# Editing a minibinder against endoribonuclease YbeY

Our target is endoribonuclease YbeY, from candidate-phyla bacteria.

Here is the target sequence: MFFLFCYDKEMIEINNLTESKVNKALIKETLNLVLKKEGLKESSIISLALVGPGRMRKINKTYRHKNKSTDVLAFVEQKTALGKYKIGRLEKIQGLGEIIICPREVKKNAKKFKVSFEKELLKVLIHGALHLLDYNHEQSGKKAIEMAQKEAEYLEQSL

And here is the starting binder: MENLSEEDKKALDKLVEAFKSGEKEAEIKVGPGRFIVHLSGSPKRVDPKDDEDVPDEIIERAEKVLKKLRELFGIERKLVV

Co-folded model of the target and the binder:
């Protein structure tokens, strides 16, 4: 129901599975800024999941083989030829992927780096989004230095 | 891969039909838990205020159903960060 009403305006889907309170409007505004600055159209969707340390640890163990929590993971999700079923007539509407964040790890890092929780959260969100975009563009023009400069720029514009 | 319960197999079948028809999301019920499911991303709770009252095993069941759904539709996840 919600998606049918706002499908052309909502590029960011947020699933908060934690007790941490976050500024969802600011998160959406920041990620939409990144998408627009990177030249993406309205059909681009990023899924954001906020998870606790236990669930993050399980995900991190599965994909990085590290049995510990981390602040952010990001996954490109792509259709392969190996599936049994086709996605119906909406096959062309495909998201960029998922960013998974652990707010407790972000808060710990914010304290370590002596920045606000909000600033550190936006930093890891921008970082995750830029990596999703770099992979999906398949152009090898982006260097680590260029990405770090964009992260700093977009973070300043979002605060 | 572990077998799903008959309840969870029925939930999976409903999801398959919904996504074959072009839906972007569908609701499933796993035990006492209700979730909004997409082909991408984690299961979303319908009522987030009950987050602490849903046992981890119910969430894991929902994730297992979603993982099987992705396999059937050929959705591959690749870590980039």
């Amino acid at each position: 129901m919600f998606f049918l009403f706002c499908y052309d305006k909502e590029m960011i889907e947020i699933n908060n599975l934690t007790e941490s309170k976050v500024n969802k409007a600011l998160i959406k505004e920041t990620l939409n800024l990144v998408l627009k600055k990177e030249g993406l159209k309205e059909s681009s969707i990023i899924s954001l999941a906020l998870v606790g340390p236990g669930r993050m640890r399980k995900i991190n163990k599965t994909y990085r083989h590290k049995n510990k929590s981390t602040d952010v993971l990001a996954f490109v999700e792509q259709k392969t030829a190996l599936g049994k079923y086709k996605i119906g007539r909406l096959e062309k509407i495909q998201g960029l992927g998922e960013i998974i964040i652990c707010p407790r790890e972000v808060k710990k890092n914010a304290k370590k780096f002596k920045v606000s929780f909000e600033k550190e959260l936006l930093k890891v969100l921008i970082h995750g989004a830029l990596h999703l975009l770099d992979y999906n563009h398949e152009q090898s023009g982006k260097k680590a230095i260029e990405m770090a400069q964009k992260e700093a720029e977009y973070l300043e514009q979002s605060l | 891969m572990e077998n799903l319960s008959e309840e969870d197999k029925k939930a999976l079948d409903k999801l398959v039909e919904a996504f074959k028809s072009g839906e972007k999301e569908a609701e499933i019920k796993v035990g006492p838990g209700r979730f909004i499911v997409h082909l991408s991303g984690s299961p979303k709770r319908v009522d987030p205020k009950d987050d602490e009252d849903v046992p981890d095993e119910i969430i894991e069941r929902a994730e297992k159903v979603l993982k099987k759904l992705r396999e059937l539709f050929g959705i591959e996840r690749k870590l980039v960060v």

Every structure and every change in binding we discuss comes from computation, and none has been measured.

## L72V and E76K

With L72V and E76K, predicted binding holds. In the binder's second helix, the shorter valine stops packing against target K84 but keeps the backbone hydrogen bonds to K84 and Y85. In its fourth strand, position 76 reverses charge and still pairs with the backbone of target Q78. Such bonds need no particular side chain, which may explain the tolerance. The starting design remains our best so far, the incumbent.

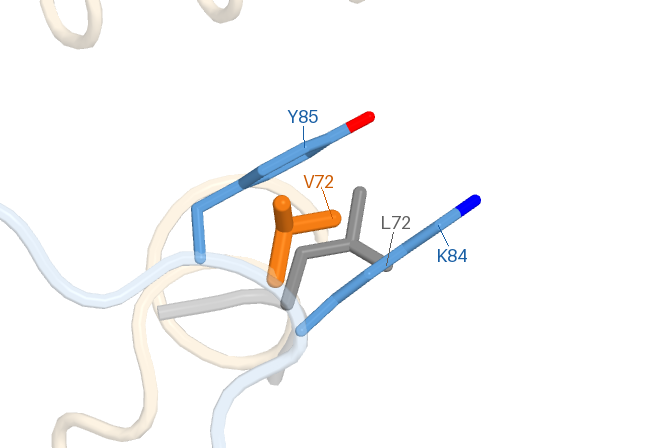
L72V beside target K84 and Y85, with the old side chain gray, the new one orange and target residues blue. In every panel, a dashed line is a polar contact in that particular model; the text counts only contacts that most of the models share.

## K20R and E63S

The pair K20R and E63S seems to help predicted binding. In the first helix, arginine rests against target Y85, as lysine does. In the second, serine gives up a salt bridge to target R55, while elsewhere binder K78 gains a hydrogen bond to target Y135. We can't credit either edit alone, and both go into the new incumbent.

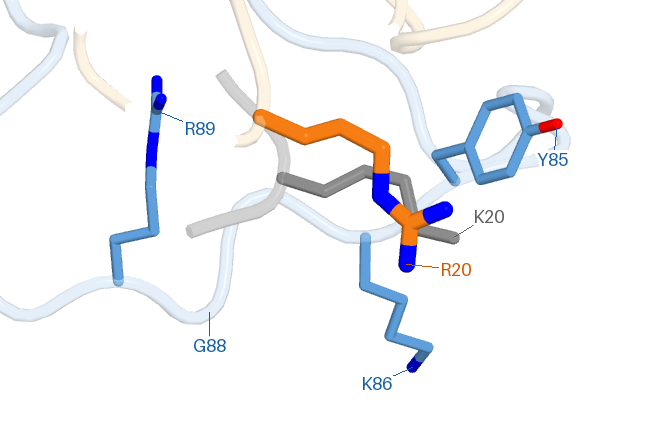
K20R with target Y85, K86, G88 and R89.

## R20K

R20K gives a binder predicted to be on par with the incumbent. Either long, positive side chain lies against target Y85. Since this variant is simply the starting design plus E63S, the serine probably accounts for the previous gain, though losing a salt bridge doesn't explain why. The incumbent keeps R20.

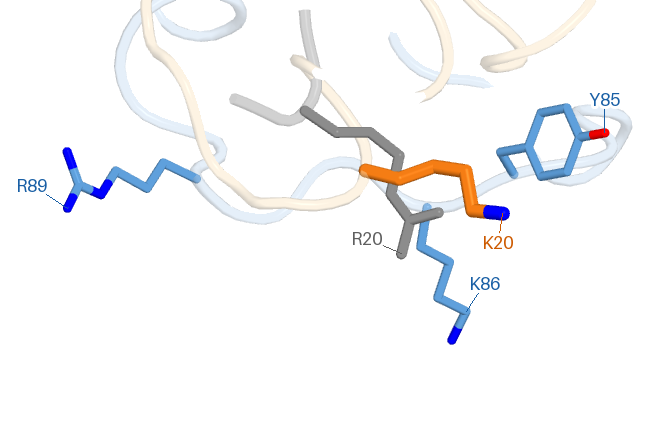
R20K with target Y85, K86 and R89.

## I75N

I75N, placed in the incumbent, shifts predicted binding unfavorably. This fourth-strand isoleucine packs against target I87, whereas asparagine only grazes target Q78. A polar amide is probably a poor substitute in a hydrophobic contact, and I75 stays.

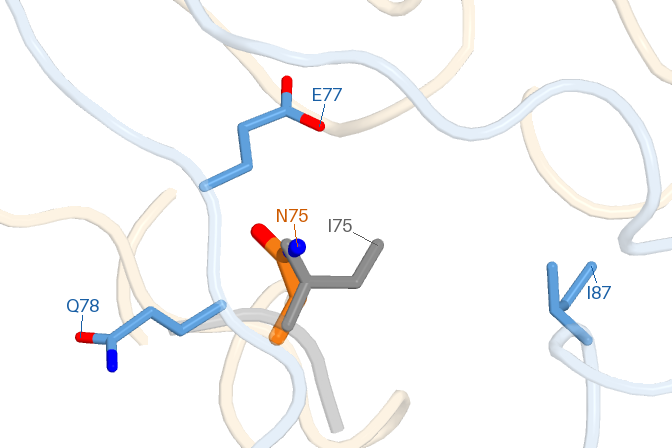
I75N among target E77, Q78 and I87.

## L79M

For L79M, the predicted binding outlook is negative. Farther along that strand, leucine nestles against target Y63, R64, L73 and F75. Methionine keeps the others but loses L73, suggesting that a branched side chain fills this patch better than a flexible, linear one. We keep leucine.

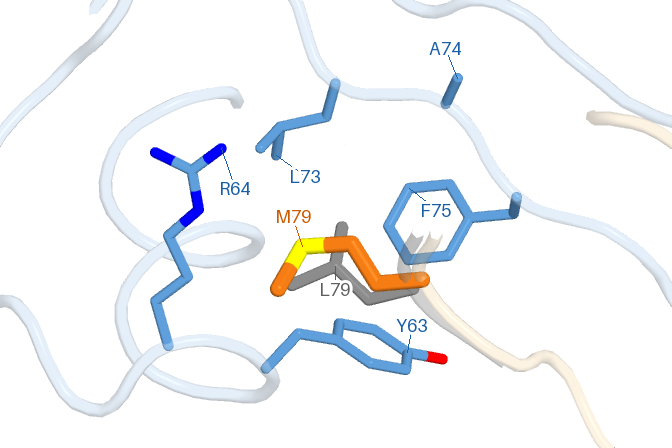
L79M against target Y63, R64, L73 and F75.

## F73M and R77K

When F73M and R77K are applied, binding is expected to weaken. In the incumbent, F73 on the second helix meets target Y85 and I87, while R77 on the fourth strand lies against target F75 and forms a salt bridge with E98. The variant cannot be placed reliably, so we have no new contacts to read. Losing the aromatic ring, the guanidinium group or both could be responsible. Neither edit is kept.

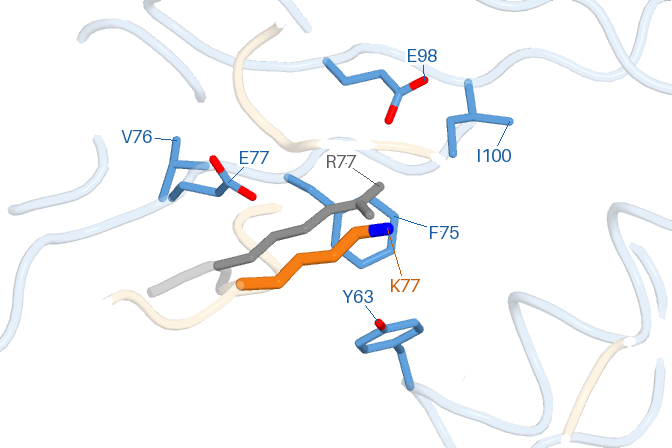
R77K near target F75, E77 and E98.

## G74R

With G74R, predicted binding worsens sharply. This glycine sits in the loop between the second helix and fourth strand, hydrogen bonding to target T80 through its backbone. With arginine, the binder's position becomes uncertain. The turn may need backbone angles that favor glycine, or may lack room for a large side chain. Glycine stays.

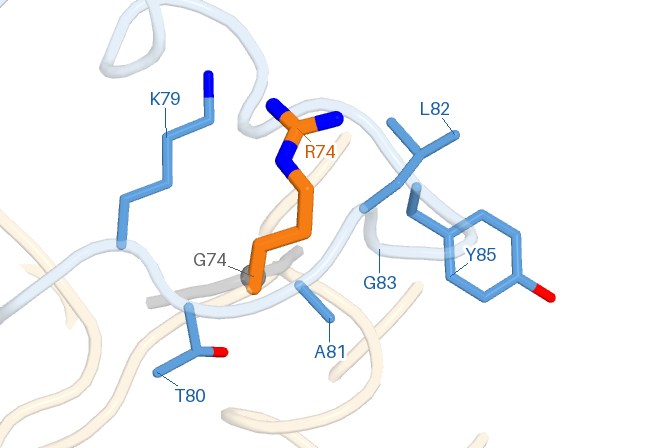
G74R beside target K79, T80, L82 and Y85.

## G41P

G41P seems to help predicted binding. This loop glycine only brushes target I93, whereas proline packs against target I45. Binder F19 and I75 also gain contact with target L90, although binder V16 leaves target Y85. Proline adds nonpolar surface and restricts the backbone, and either could contribute. This variant becomes the incumbent.

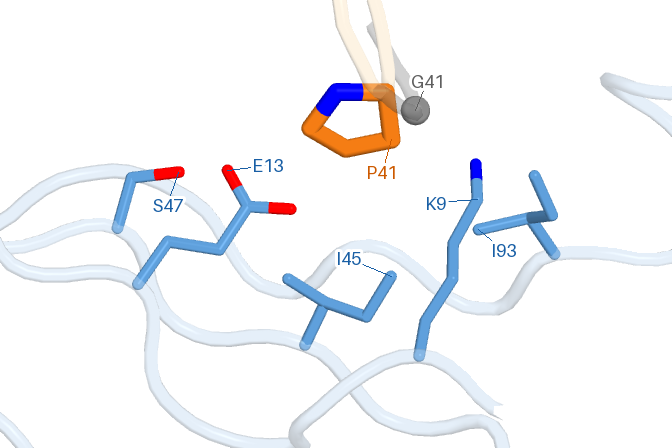
G41P near target E13, I45 and I93.

## D47S and R77N

D47S and R77N give a binder predicted to be poorer than the incumbent. On the third strand, serine loses aspartate's salt bridge to target R55. On the fourth, asparagine hardly reaches the target, giving up arginine's packing on F75 and its salt bridges to E77 and E98. Both edits remove complementary charges, so we can't divide the blame, and both are dropped.

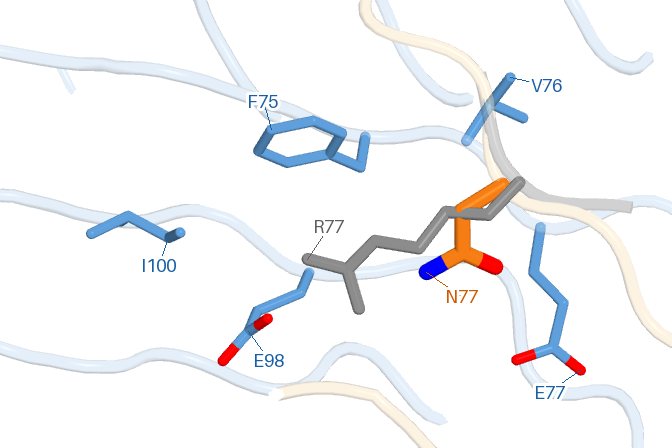
R77N facing target F75, V76, E77 and E98.

## K44R and D47A

K44R and D47A, both in the third strand, move predicted binding unfavorably. Arginine trades lysine's salt bridge with target E13 for one with target E77, and adds a hydrogen bond to the backbone of target G97. Alanine loses the bridge to target R55, and binder D53 loses its bridge to target K58. Removing binder D47 again accompanies a setback, but again another edit comes with it. The incumbent stands.

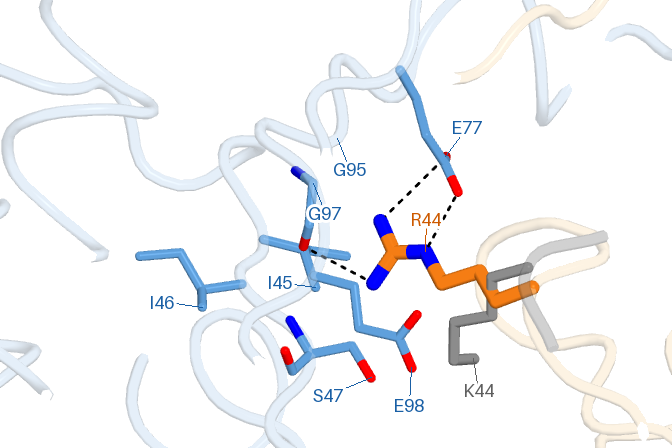
K44R among target S47, E77, G97 and E98.

## R45K

The computed binding outlook for R45K is strongly negative. This third-strand arginine packs against target E98 and forms a salt bridge with it. Lysine settles against target A49 instead, and binder D56 loses its bridge to target R57. Since the charge is unchanged, arginine's reach and broad hydrogen-bonding tip are probably what count. We keep R45.

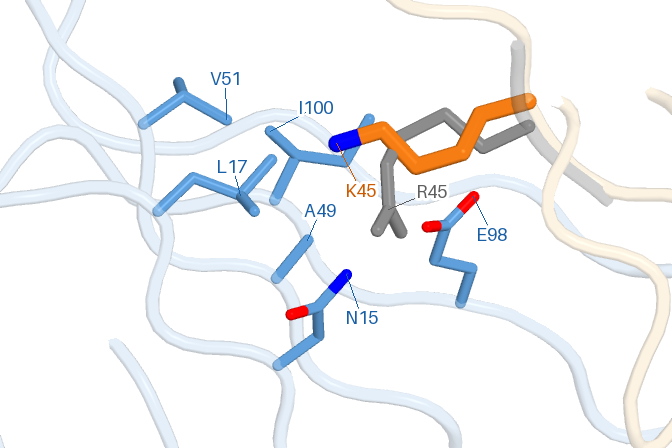
R45K near target L17, A49 and E98.

## D53Q and E76R

When D53Q and E76R are applied, binding is expected to persist unchanged. Glutamine at loop position 53 loses the salt bridge to target K58, and binder R77 lets go of target E77, so those contacts appear dispensable here. Position 76 again keeps its backbone bond to target Q78 through a charge reversal. Neither edit is adopted.

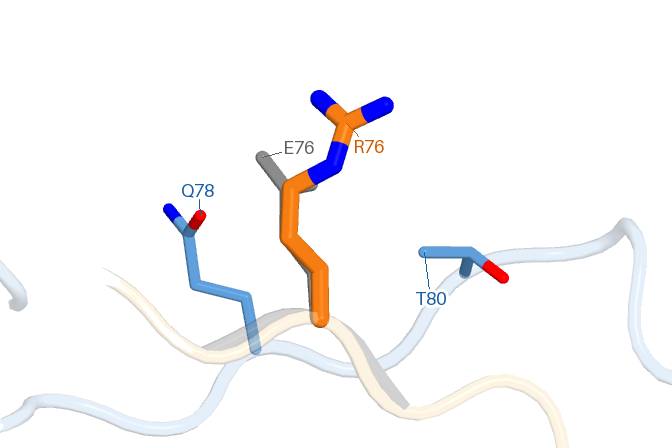
E76R beside target Q78 and T80.

## F19L and R70F

With F19L and R70F, modelled binding worsens. In the first helix, leucine preserves phenylalanine's contacts with target I87, R89 and L90. In the second, position 70 goes from skimming target Y63 to having no stable partner. The clearer losses lie elsewhere: binder D56, L72 and I75 lose contacts with target R57, K84 and L90, respectively. The cost may be indirect, and could come from either edit. We keep neither.

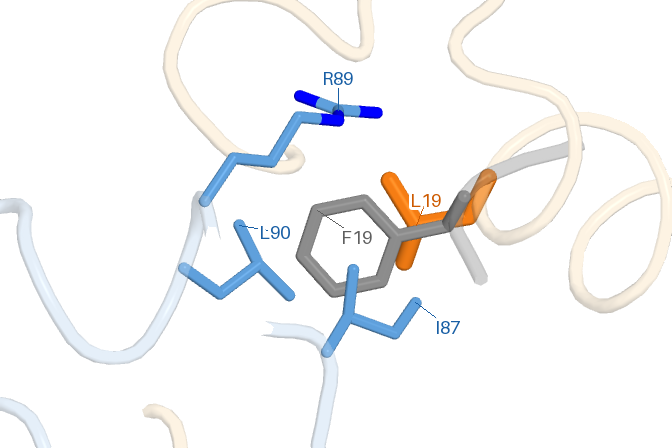
F19L against target I87, R89 and L90.

## L72F

L72F seems not to matter for predicted binding. Like leucine, phenylalanine packs against target K84 and Y85 and bonds to their backbone. With valine also tolerated earlier, this helix position appears to accept hydrophobic side chains of quite different sizes. The incumbent retains leucine.

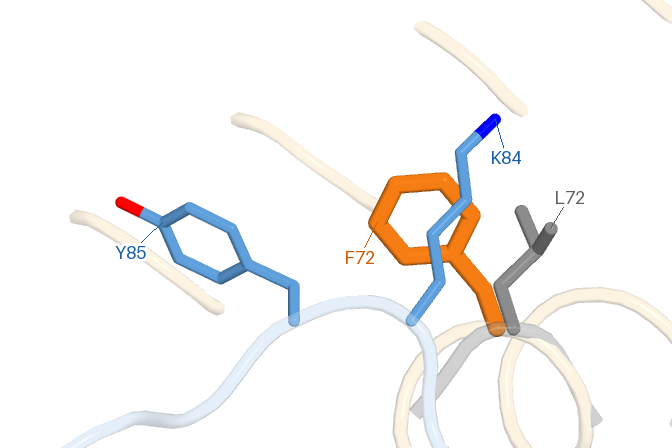
L72F beside target K84 and Y85.

## P43Y

P43Y makes what is predicted to be a poorer binder than the incumbent. The loop proline has only a glancing contact with target E77, while tyrosine hydrogen bonds to target E13 and packs against target S47. But the whole binder shifts: its F19 loses target R89 and L90, and its S42 loses a hydrogen bond to target E77. The local gains apparently cost more elsewhere, and proline stays.

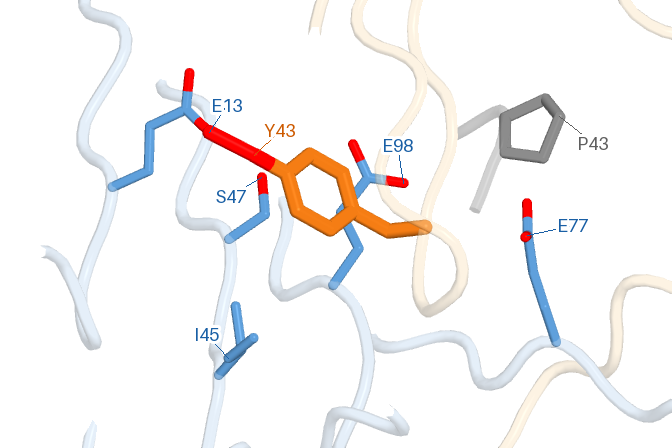
P43Y near target E13, S47 and E77, with the old binder laid onto the new pose.

## R77E and L79Q

R77E and L79Q, placed in the incumbent, shift predicted binding very unfavorably. The first puts a negative charge where arginine pairs with the target's acidic E77 and E98. The second puts an amide where leucine meets target R64, L73 and F75. No dependable arrangement emerges for the variant, so charge repulsion and lost hydrophobic packing remain inferences. Both edits are discarded.

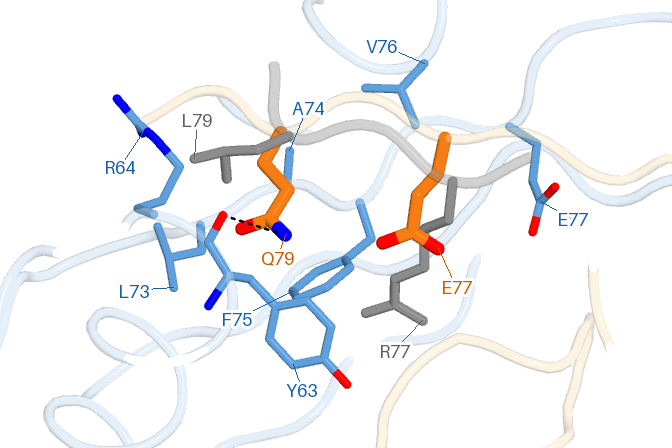
R77E and L79Q facing target R64, L73, F75 and E77.

## R20K and V30L

For R20K with V30L, the predicted binding outlook is positive. Position 20 stays against target Y85, and position 30, in the first strand, has no lasting target contact before or after. Elsewhere, binder V16 regains target Y85 and binder K44 gains a hydrogen bond to target S47, while binder R77 loses its bridge to target E77. Leucine might adjust the binder's own packing, but V30L is untested alone, and the neutral result for R20K comes from an earlier incumbent. Both edits are carried forward.

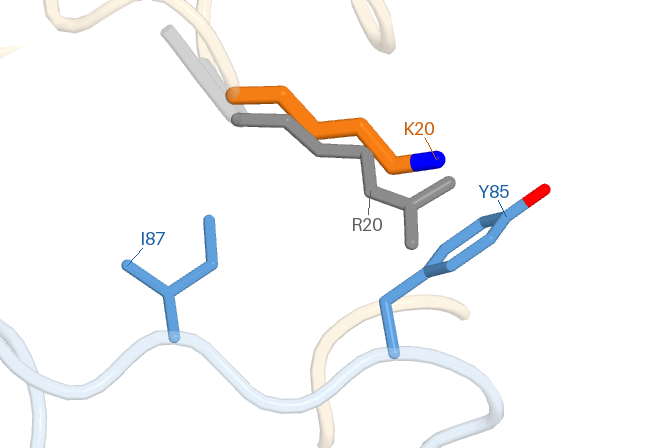
R20K beside target Y85 and I87.

## R45K and E76Q

When R45K and E76Q are applied, binding is expected to weaken greatly. Position 45 again abandons target E98 for A49, while position 76 keeps its backbone bond to target Q78. R45K is the likely cause, given its similarly large effect alone. The incumbent is unchanged.

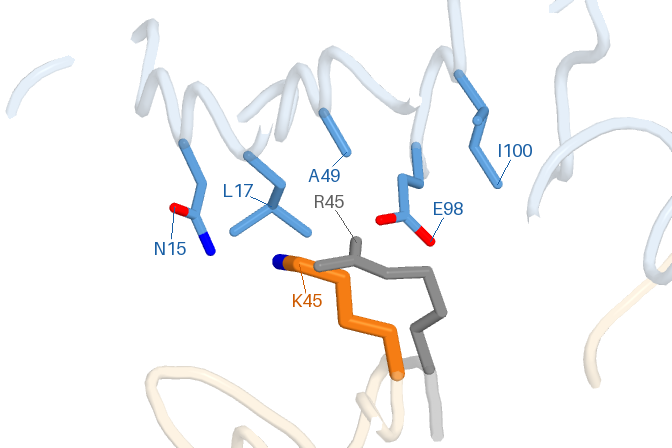
R45K with target N15, A49 and E98.

## P41V and K78Q

With P41V and K78Q, predicted binding worsens. In the loop, valine packs against target I93 instead of I45, and nearby binder K44 loses its bonds to target E13 and S47. In the fourth strand, glutamine keeps the backbone pairing with target V76 and gains packing and a hydrogen bond with Y135. The loop rearrangement is a plausible cause, though the edits aren't separated. Neither is kept.

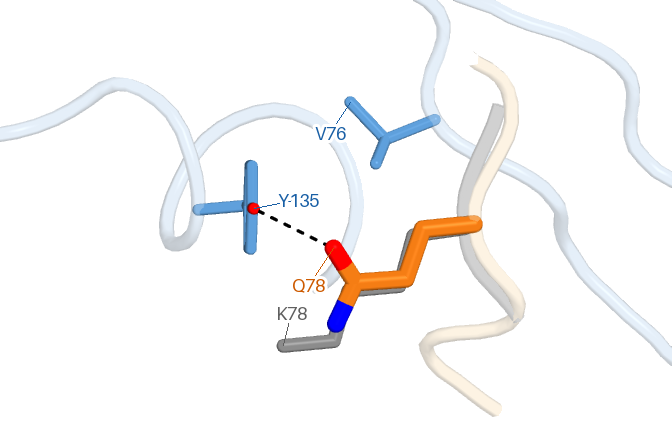
K78Q beside target V76 and Y135.

## E63S, G41P and V30L together

Our best design carries E63S, G41P and V30L, with position 20 back at lysine. It is predicted to bind far better than the start, and its interface is modelled with confidence.

Here is its sequence: MENLSEEDKKALDKLVEAFKSGEKEAEIKLGPGRFIVHLSPSPKRVDPKDDEDVPDEIIERASKVLKKLRELFGIERKLVV

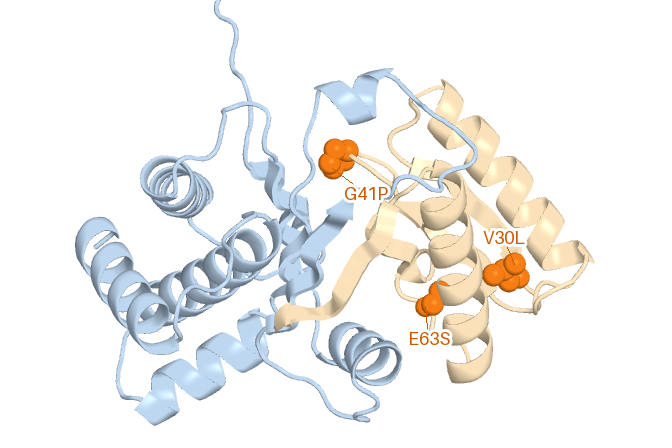
The final complex, with the target pale blue, the binder pale orange and the side chains changed by V30L, G41P and E63S as orange spheres.

So what does YbeY want from a binder? The predictions favor a fourth strand that pairs its backbone with target A74, V76 and Q78, entered through a glycine at binder position 74. Along that strand, they favor hydrophobic I75, branched L79 and probably R77, although that arginine is only ever changed alongside another residue. Binder F19, F73, V80 and V81 supply further nonpolar packing, but their individual contributions are untested.

On the binder's third strand, the clearest preference is arginine at 45, facing target E98. Binder K44 and D47 also look worth keeping, opposite target E13 and R55, as do the loop prolines at binder positions 41 and 43. Serine at 63 and leucine at 30 accompany predicted gains without steadily touching the target.

There seems to be freedom at binder positions 72 and 76, where backbone bonds survive every substitution tried. The predictions argue against polar replacements on the hydrophobic patches, an acid facing target E77 and E98, bulky residues at binder positions 43 and 74, and treating lysine as a stand-in for arginine at 45.